# Swapping side chains on a minibinder for a DUF523 protein

The surface this binder covers is built from helices, strands and loops, with nonpolar side chains, stretches of accessible backbone and several charged residues. It belongs to a DUF523 domain-containing protein from Bacillota. The binder is a 65-residue miniprotein that meets it with two helices and the loop between them. Every structure and binding outcome here is a computer prediction, with no laboratory measurement behind it.

Target sequence: MRKPKILISSCLLGLPARYNGAQEVHPFVEALEEKYELIAVCPEMLGGLAVPRPPAEIVGKRVIDKEGRDVTYEYEEGAQRVLDIAKGLSIKLAVFQERSPSCGHGWIHDGTFTDGMVEGDGICAKLLLENGIRIVGDSRIEELL

Starting binder: QDEEEEEDEAIFQVVMFQLKIMKKLKMSAEDFEIYAKYFLRQLKRYPPNFDIEKFLEKLKEILNQ

Predicted starting complex, target first:
């Protein structure tokens, strides 16, 4: 019987991190791989953003990077591409990096470019939730085990 | 069985799609290779005659131009 597929943020797999400075494979990834087929995605790359890139935060209805550029279009394009992948593979669950302006679920940075937080969802997380896909943040991976 | 092969092909096409996007990004050759290796190693099956190591060598050559 083939394992069910889930999406996972590429930064949680020890791939080069461009936000939050994450550099190591998340400690529960191996256990997660025993139960699921992990489909890695990076919404920012899928939206055409460079690697590396300046940090960004949601400001109102826009996504603004630390250099003042409006990157909302790229975030929205990346989110749609992630959703298309999820639909094409019949994926109903994503494990996303918390606080991210793309992947954050529940709490995100507040647009002040400080450590301030506000309730909300990142661009990709919100789109997936609106389409019936469950989001589990990286601090809650144990709930899937 | 036909459904499992269709699923393998769909996953392969998703991996190839992501690699095509990444090829156009501002990204170091080292970072690209790390991502490419990871994405390709996620495949449970490959199409017949697909050689992952030859594919990676071709990518390195293109990136070093």
């Amino acid at each position: 019987m083939r394992k069910p597929k889930i999406l996972i943020s590429s930064c949680l797999l020890g791939l080069p991190a461009r936000y939050n400075g994450a550099q190591e494979v998340h400690p529960f990834v191996e256990a997660l791989e025993e139960k699921y087929e992990l489909i890695a995605v990076c919404p920012e790359m899928l939206g055409g953003l460079a690697v590396p890139r300046p940090p960004a935060e949601i400001v109102g209805k826009r996504v603004i990077d630390k250099e003042g550029r409006d990157v909302t279009y790229e975030y929205e394009e990346g989110a749609q591409r992630v959703l298309d992948i999820a639909k094409g593979l019949s994926i109903k669950l994503a494990v996303f990096q918390e606080r991210s302006p793309s992947c954050g679920h529940g709490w995100i940075h507040d647009g002040t470019f400080t450590d301030g937080m506000v309730e909300g969802d990142g661009i990709c997380a919100k789109l997936l939730l609106e389409n019936g896909i469950r989001i589990v943040g990286d601090s809650r991976i144990e709930e899937l085990l | 069985q036909d459904e499992e092969e269709e699923e393998d092909e769909a996953i392969f096409q998703v991996v190839m799609f992501q690699l095509k996007i990444m090829k156009k990004l501002k990204m170091s050759a080292e970072d690209f290779e790390i991502y490419a290796k990871y994405f390709l190693r996620q495949l449970k099956r490959y199409p017949p005659n697909f050689d992952i190591e030859k594919f990676l060598e071709k990518l390195k050559e293109i990136l070093n131009q």

Each step makes two swaps in the parent sequence, meaning the best binder so far. Because the swaps come in pairs, each outcome belongs to the pair.

## Step 1: glutamate 4 to arginine, leucine 25 to methionine

Q: Binder Glu4 grazes target Arg2, while the binder's loop residue Leu25 rests against target Met45 and Gly48. What do arginine and methionine do here?

A: Predicted affinity decreases sharply, and the binder cannot be reliably placed. Arginine may repel target Arg2, or flexible methionine may fit less snugly than leucine.

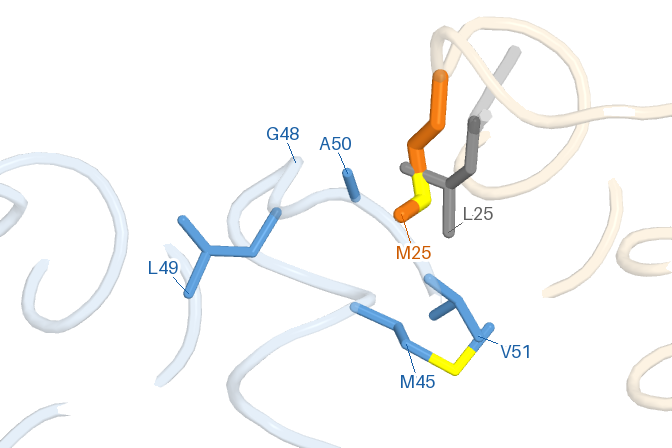
Leucine 25 to methionine, with the old side chain gray, the new one orange, and target residues including Met45 and Gly48 blue. These views use one predicted model apiece and draw its polar contacts as dashes; a bond that most other predictions lack is treated as absent in the text.

## Step 2: glutamate 7 to arginine, phenylalanine 17 to asparagine

Q: On the binder's first helix, Glu7 touches target Arg2 and forms a salt bridge with target Lys5, while Phe17 lies against target Arg81. How do arginine and asparagine compare?

A: They are predicted to impair binding severely, leaving the binder's position uncertain. Reversing the charge probably turns attraction into repulsion, and asparagine offers less packing surface than a ring.

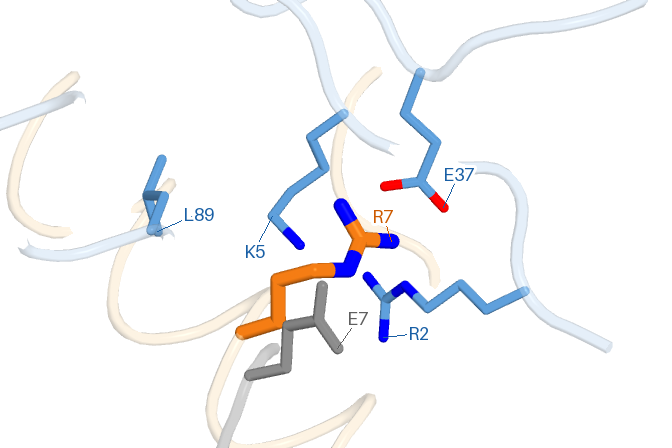
Glutamate 7 to arginine, overlaid on the parent's pose near target Arg2 and Lys5.

## Step 3: lysine 26 to leucine, aspartate 31 to leucine

Q: Binder Lys26 shares a backbone-to-backbone hydrogen bond with target Val51, and Asp31, on the binder's second helix, touches target Pro16. What if both become leucine?

A: Predicted affinity decreases steeply, and no dependable complex emerges. Leucine could make the same backbone bond, so the contacts offer no clear explanation.

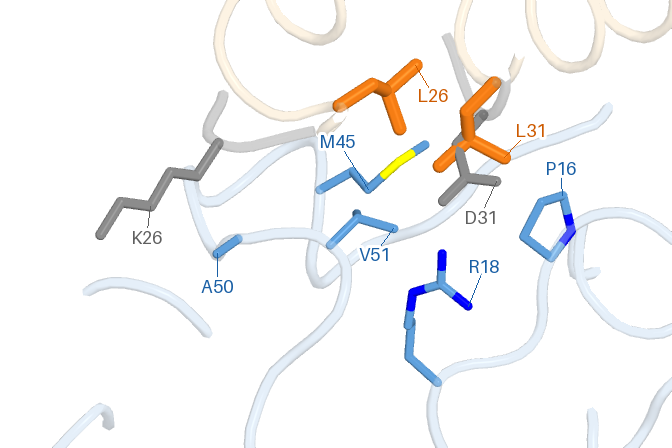
Lysine 26 to leucine and aspartate 31 to leucine, overlaid on the parent's pose near target Pro16 and Val51.

## Step 4: isoleucine 11 to leucine, tyrosine 38 to asparagine

Q: The binder's first helix sets Ile11 against target Lys5, and its second lays Tyr38 across target Leu13, Leu15 and Ala40. What happens with leucine and asparagine?

A: A large decrease in predicted affinity follows, with no trustworthy placement. Small, polar asparagine probably covers the nonpolar patch poorly, though leucine's different branching may also matter.

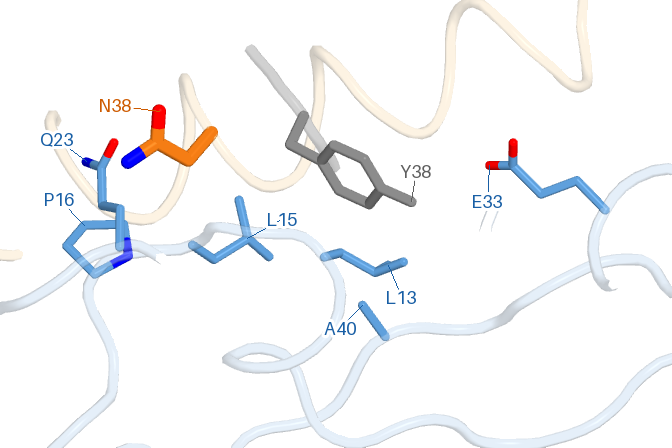
Tyrosine 38 to asparagine, beside target Leu13, Leu15 and Ala40.

## Step 5: phenylalanine 17 to histidine, isoleucine 21 to alanine

Q: A helical turn apart, binder Phe17 and Ile21 touch target Arg81 and Leu46, respectively. How do smaller side chains fare?

A: The swaps are predicted to impair binding greatly, and the interface becomes uncertain. Alanine may fall short of target Leu46, while histidine's more polar ring may suit target Arg81 less well.

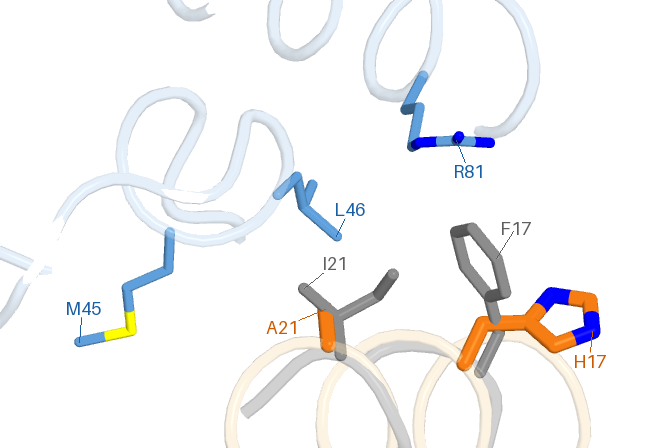
Phenylalanine 17 to histidine and isoleucine 21 to alanine, with target Met45, Leu46 and Arg81.

## Step 6: glutamate 4 to aspartate, lysine 37 to arginine

Q: Binder Glu4 only brushes target Arg2, and Lys37, on the binder's second helix, has no lasting target contact. What comes of swaps that preserve both charges?

A: Predicted affinity increases, and this becomes the parent sequence. Binder Asp4 makes a backbone hydrogen bond to target Arg2, while binder Asp31 loses contact with target Pro16. The shorter acid may settle the start of the helix, although an indirect contribution from binder Arg37 is also possible.

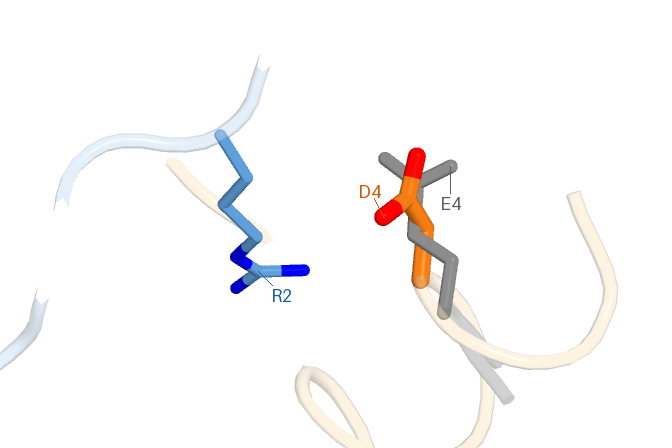
Glutamate 4 to aspartate, next to target Arg2.

## Step 7: valine 14 to leucine, tyrosine 46 to histidine

Q: On the binder's first helix, Val14 nestles against target Ile85 and Leu89, while its loop residue Tyr46 has no regular target partner. What do leucine and histidine change?

A: Predicted affinity decreases markedly, with no clear bound arrangement. Leucine's extra carbon may crowd a spot that valine already fills, but histidine's share is unknown.

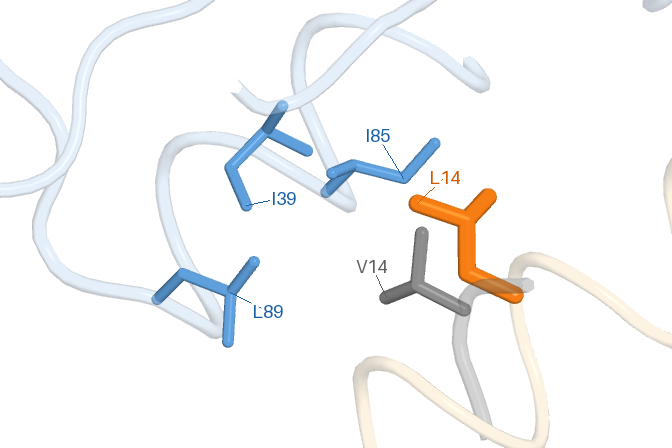
Valine 14 to leucine, facing target Ile39, Ile85 and Leu89.

## Step 8: glutamate 7 to asparagine, tyrosine 38 to tryptophan

Q: In the current parent sequence, Glu7 forms salt bridges with target Arg2 and Lys5, and Tyr38 contacts target Leu13 and Ala40. What about a neutral amide and a larger ring?

A: Together they are predicted to impair binding heavily, and the binder's placement is unresolved. Asparagine cannot form salt bridges, and tryptophan may be too bulky for this patch.

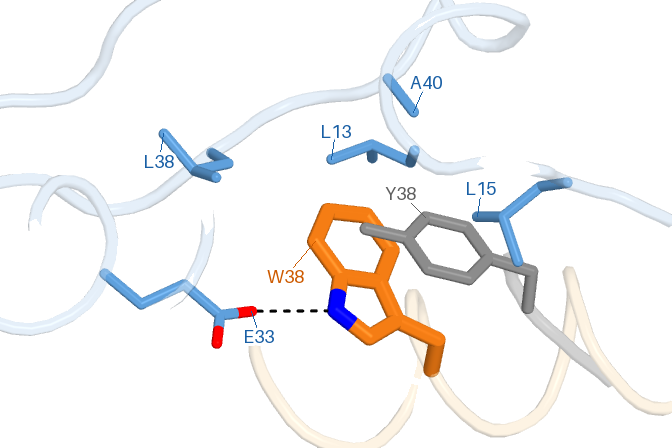
Tyrosine 38 to tryptophan, near target Leu13, Leu15 and Ala40.

## Step 9: tyrosine 38 to asparagine, tyrosine 46 to phenylalanine

Q: Binder Tyr38 sits on target Leu13 and Ala40, while binder Tyr46 lacks a stable target contact. What if the first loses its ring and the second its hydroxyl?

A: Predicted affinity decreases. Binder Asn38 hydrogen bonds to the backbone of target Gly14, and binder Gln18 gains contact with target Val41, but these apparently cannot replace the ring's packing. The decrease is milder than in step 4, where both the parent sequence and the accompanying swap differ.

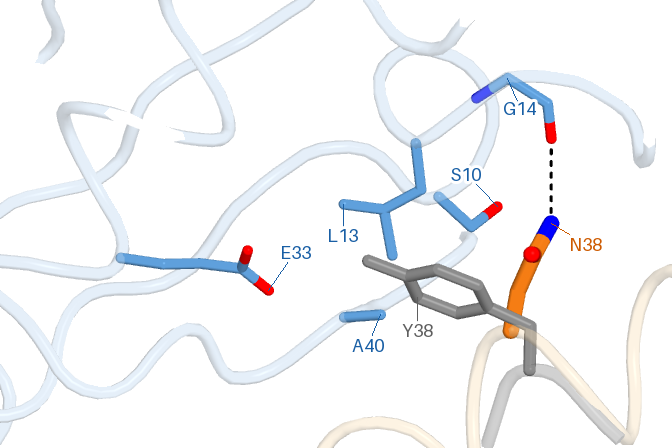
Tyrosine 38 to asparagine, with target Leu13, Gly14 and Ala40.

## Step 10: glutamate 7 to glutamine, glutamine 42 to glycine

Q: Binder Glu7 pairs with target Arg2 and Lys5, while Gln42, on the binder's second helix, now skims target Leu38, Ile39 and Ala40. How do glutamine and glycine behave?

A: The pair is predicted to impair binding strongly, leaving no reliable contacts to inspect. Glutamine keeps glutamate's size but lacks its charge, and glycine may loosen the helix.

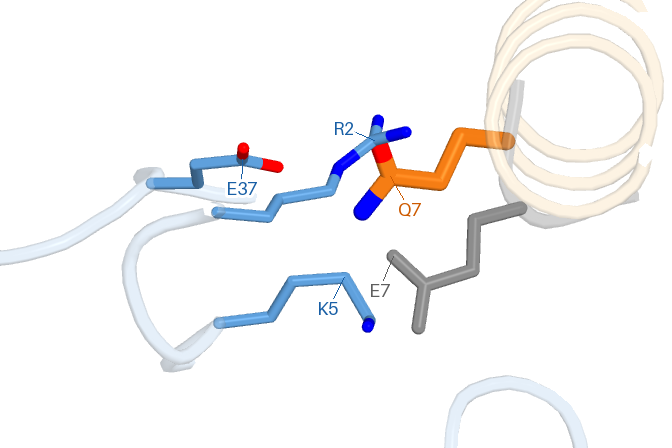
Glutamate 7 to glutamine, overlaid on the parent's pose near target Arg2, Lys5 and Glu37.

## Step 11: isoleucine 11 to phenylalanine, isoleucine 34 to valine

Q: Binder Ile11 now tucks against target Lys5, Ile39 and Leu89, and Ile34, on the binder's second helix, meets target Pro16. What if one grows and the other shrinks?

A: Predicted affinity decreases by a wide margin, and the modelled complex is doubtful. A rigid ring may not fit among those neighbors, though valine could contribute too.

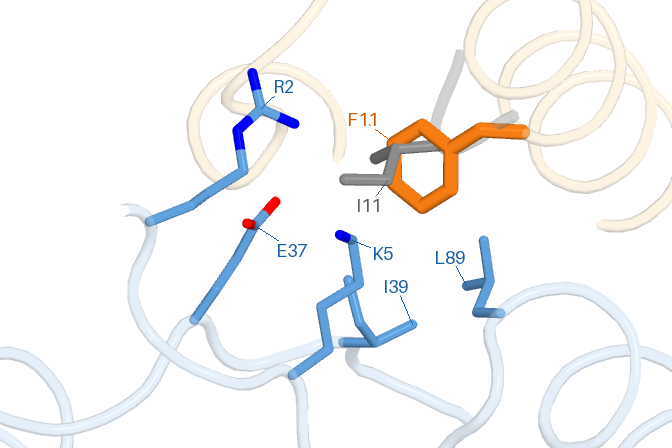
Isoleucine 11 to phenylalanine, among target Lys5, Ile39 and Leu89.

## Step 12: glutamate 7 to glutamine, phenylalanine 39 to valine

Q: Binder Glu7 bridges target Arg2 and Lys5, and Phe39, on the binder's second helix, leans on target Ala40. Where do glutamine and valine lead?

A: They are predicted to impair binding badly, with no settled placement. Lost salt bridges are again a plausible cause, and valine may weaken the binder's own helical packing.

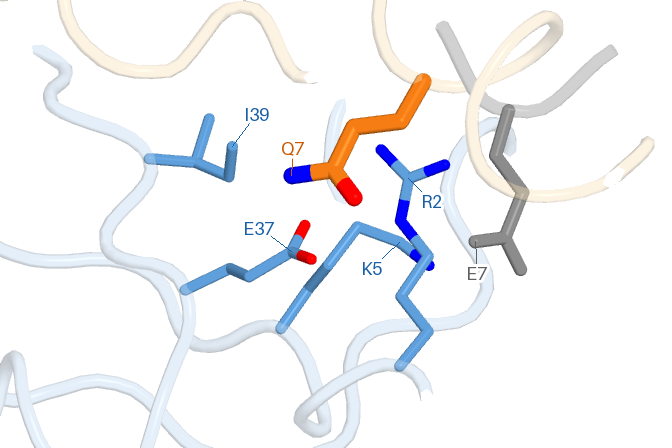
Glutamate 7 to glutamine, overlaid on the parent's pose beside target Arg2, Lys5 and Ile39.

## Step 13: isoleucine 21 to methionine, leucine 25 to serine

Q: Binder Ile21 touches target Leu46, and binder Leu25 covers target Met45 and Gly48. What is the effect of methionine and serine?

A: Predicted affinity decreases. Binder Met21 still reaches target Leu46, but binder Ser25 touches target Ala50 instead of leucine's partners. Farther away, binder Ile11 loses target Lys5 and binder Val14 loses target Leu89, suggesting that repacking one end of the helix shifts the rest.

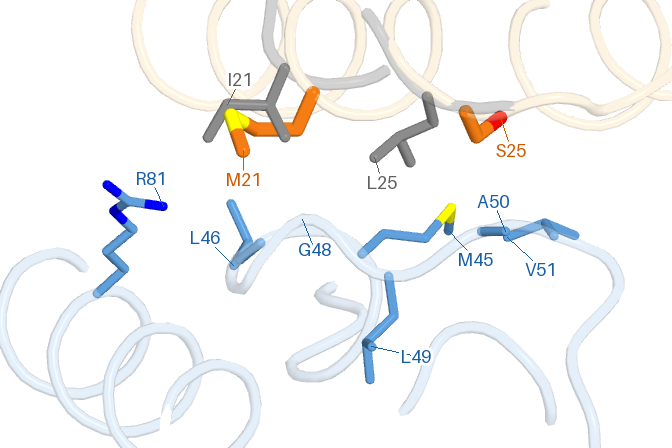
Isoleucine 21 to methionine and leucine 25 to serine, with target Met45, Leu46, Gly48 and Ala50.

## Step 14: methionine 22 to arginine, phenylalanine 39 to lysine

Q: From separate helices, binder Met22 and Phe39 contact target Met45 and Ala40, respectively. What happens when both become positively charged?

A: Predicted affinity decreases drastically, and no credible bound position is found. Burying charges against nonpolar surface probably costs them water without supplying a partner.

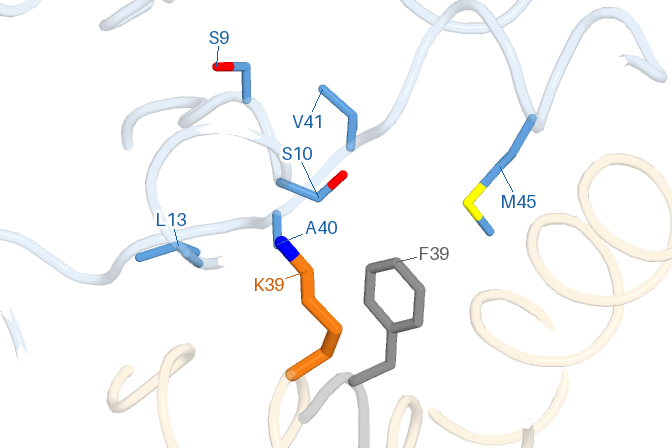
Phenylalanine 39 to lysine, overlaid on the parent's pose near target Ala40 and Met45.

## Step 15: aspartate 8 to alanine, glutamine 18 to arginine

Q: On the binder's first helix, Asp8 forms a salt bridge with target Arg2, while Gln18 hydrogen bonds to target Ala40's backbone and touches target Leu46. How do alanine and arginine compare?

A: They are predicted to impair binding severely, and the interface cannot be pinned down. Alanine gives up the salt bridge, and arginine may be too long to reproduce glutamine's hydrogen bond.

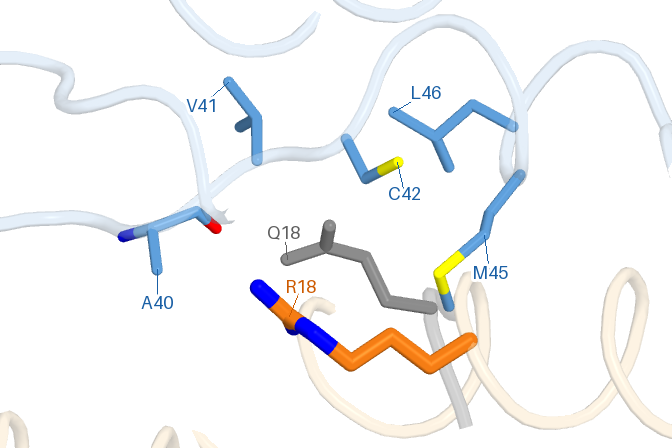
Glutamine 18 to arginine, overlaid on the parent's pose near target Ala40 and Leu46.

## Step 16: isoleucine 34 to lysine, tyrosine 46 to asparagine

Q: Binder Ile34 rests on target Pro16, while binder Tyr46 has no consistent target contact. What do lysine and asparagine bring?

A: They are predicted to improve binding, and both are kept. Binder Lys34 still touches target Pro16, plausibly through its hydrocarbon stem, and binder Asn46 hydrogen bonds to target Glu37.

Elsewhere, binder Lys26 gains target Ala50, binder Met27 trades target Val51 for Met45, binder Asp31 regains target Pro16, and binder Phe39 leaves target Ala40. The gain could come from the new hydrogen bond, this repacking, or both.

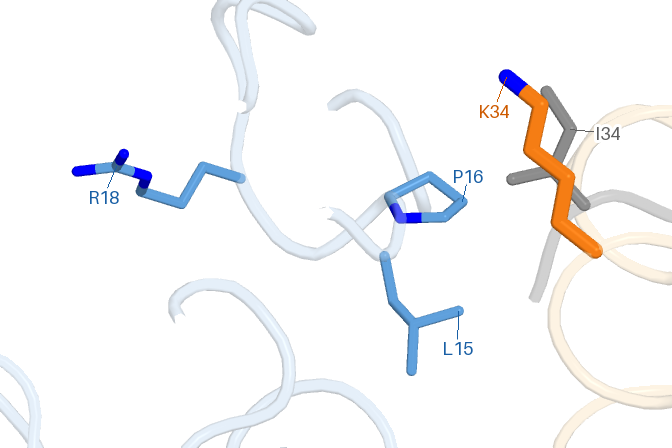
Isoleucine 34 to lysine, beside target Leu15, Pro16 and Arg18.

## The design with Asp4, Lys34, Arg37 and Asn46

The best design carries the swaps from steps 6 and 16, and its predicted affinity is far higher than the starting binder's. Its interface is modelled with confidence.

Final binder: QDEDEEEDEAIFQVVMFQLKIMKKLKMSAEDFEKYARYFLRQLKRNPPNFDIEKFLEKLKEILNQ

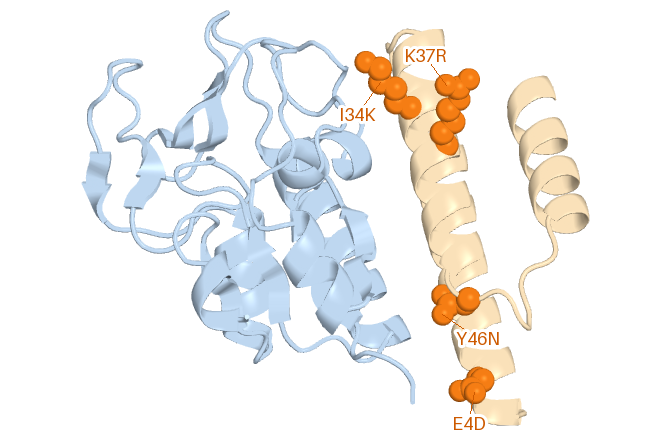
The final complex, with the target pale blue, the binder pale orange, and side chains that differ from the start as orange spheres.

## What this target wants from a binder

The predictions favor acids at binder positions 7 and 8, facing target Arg2 and Lys5. Every pair that removes either charge greatly decreases predicted affinity.

They also favor closely fitted nonpolar side chains: binder Ile11 and Val14 around target Leu89, binder Phe17 against target Arg81, and binder Ile21, Met22 and Leu25 over target Met45 and Leu46. On the binder's second helix, Tyr38 covers target Leu13, Leu15 and Ala40, while Tyr35, never swapped, lies against target Pro16 and Met45.

Hydrogen bonds to the target's backbone come from binder Gln18, Tyr35 and Gln42, and from the backbone of binder Lys26. The favored design also places polar or charged residues at binder positions 4, 34, 37 and 46, though their individual contributions are untested.

With the caution that every swap has a partner, the predictions argue against extra bulk at binder positions 11, 14 and 38, small replacements at 17, 21, 25 and 38, glycine at 42, and positive charges at 7, 18, 22 and 39.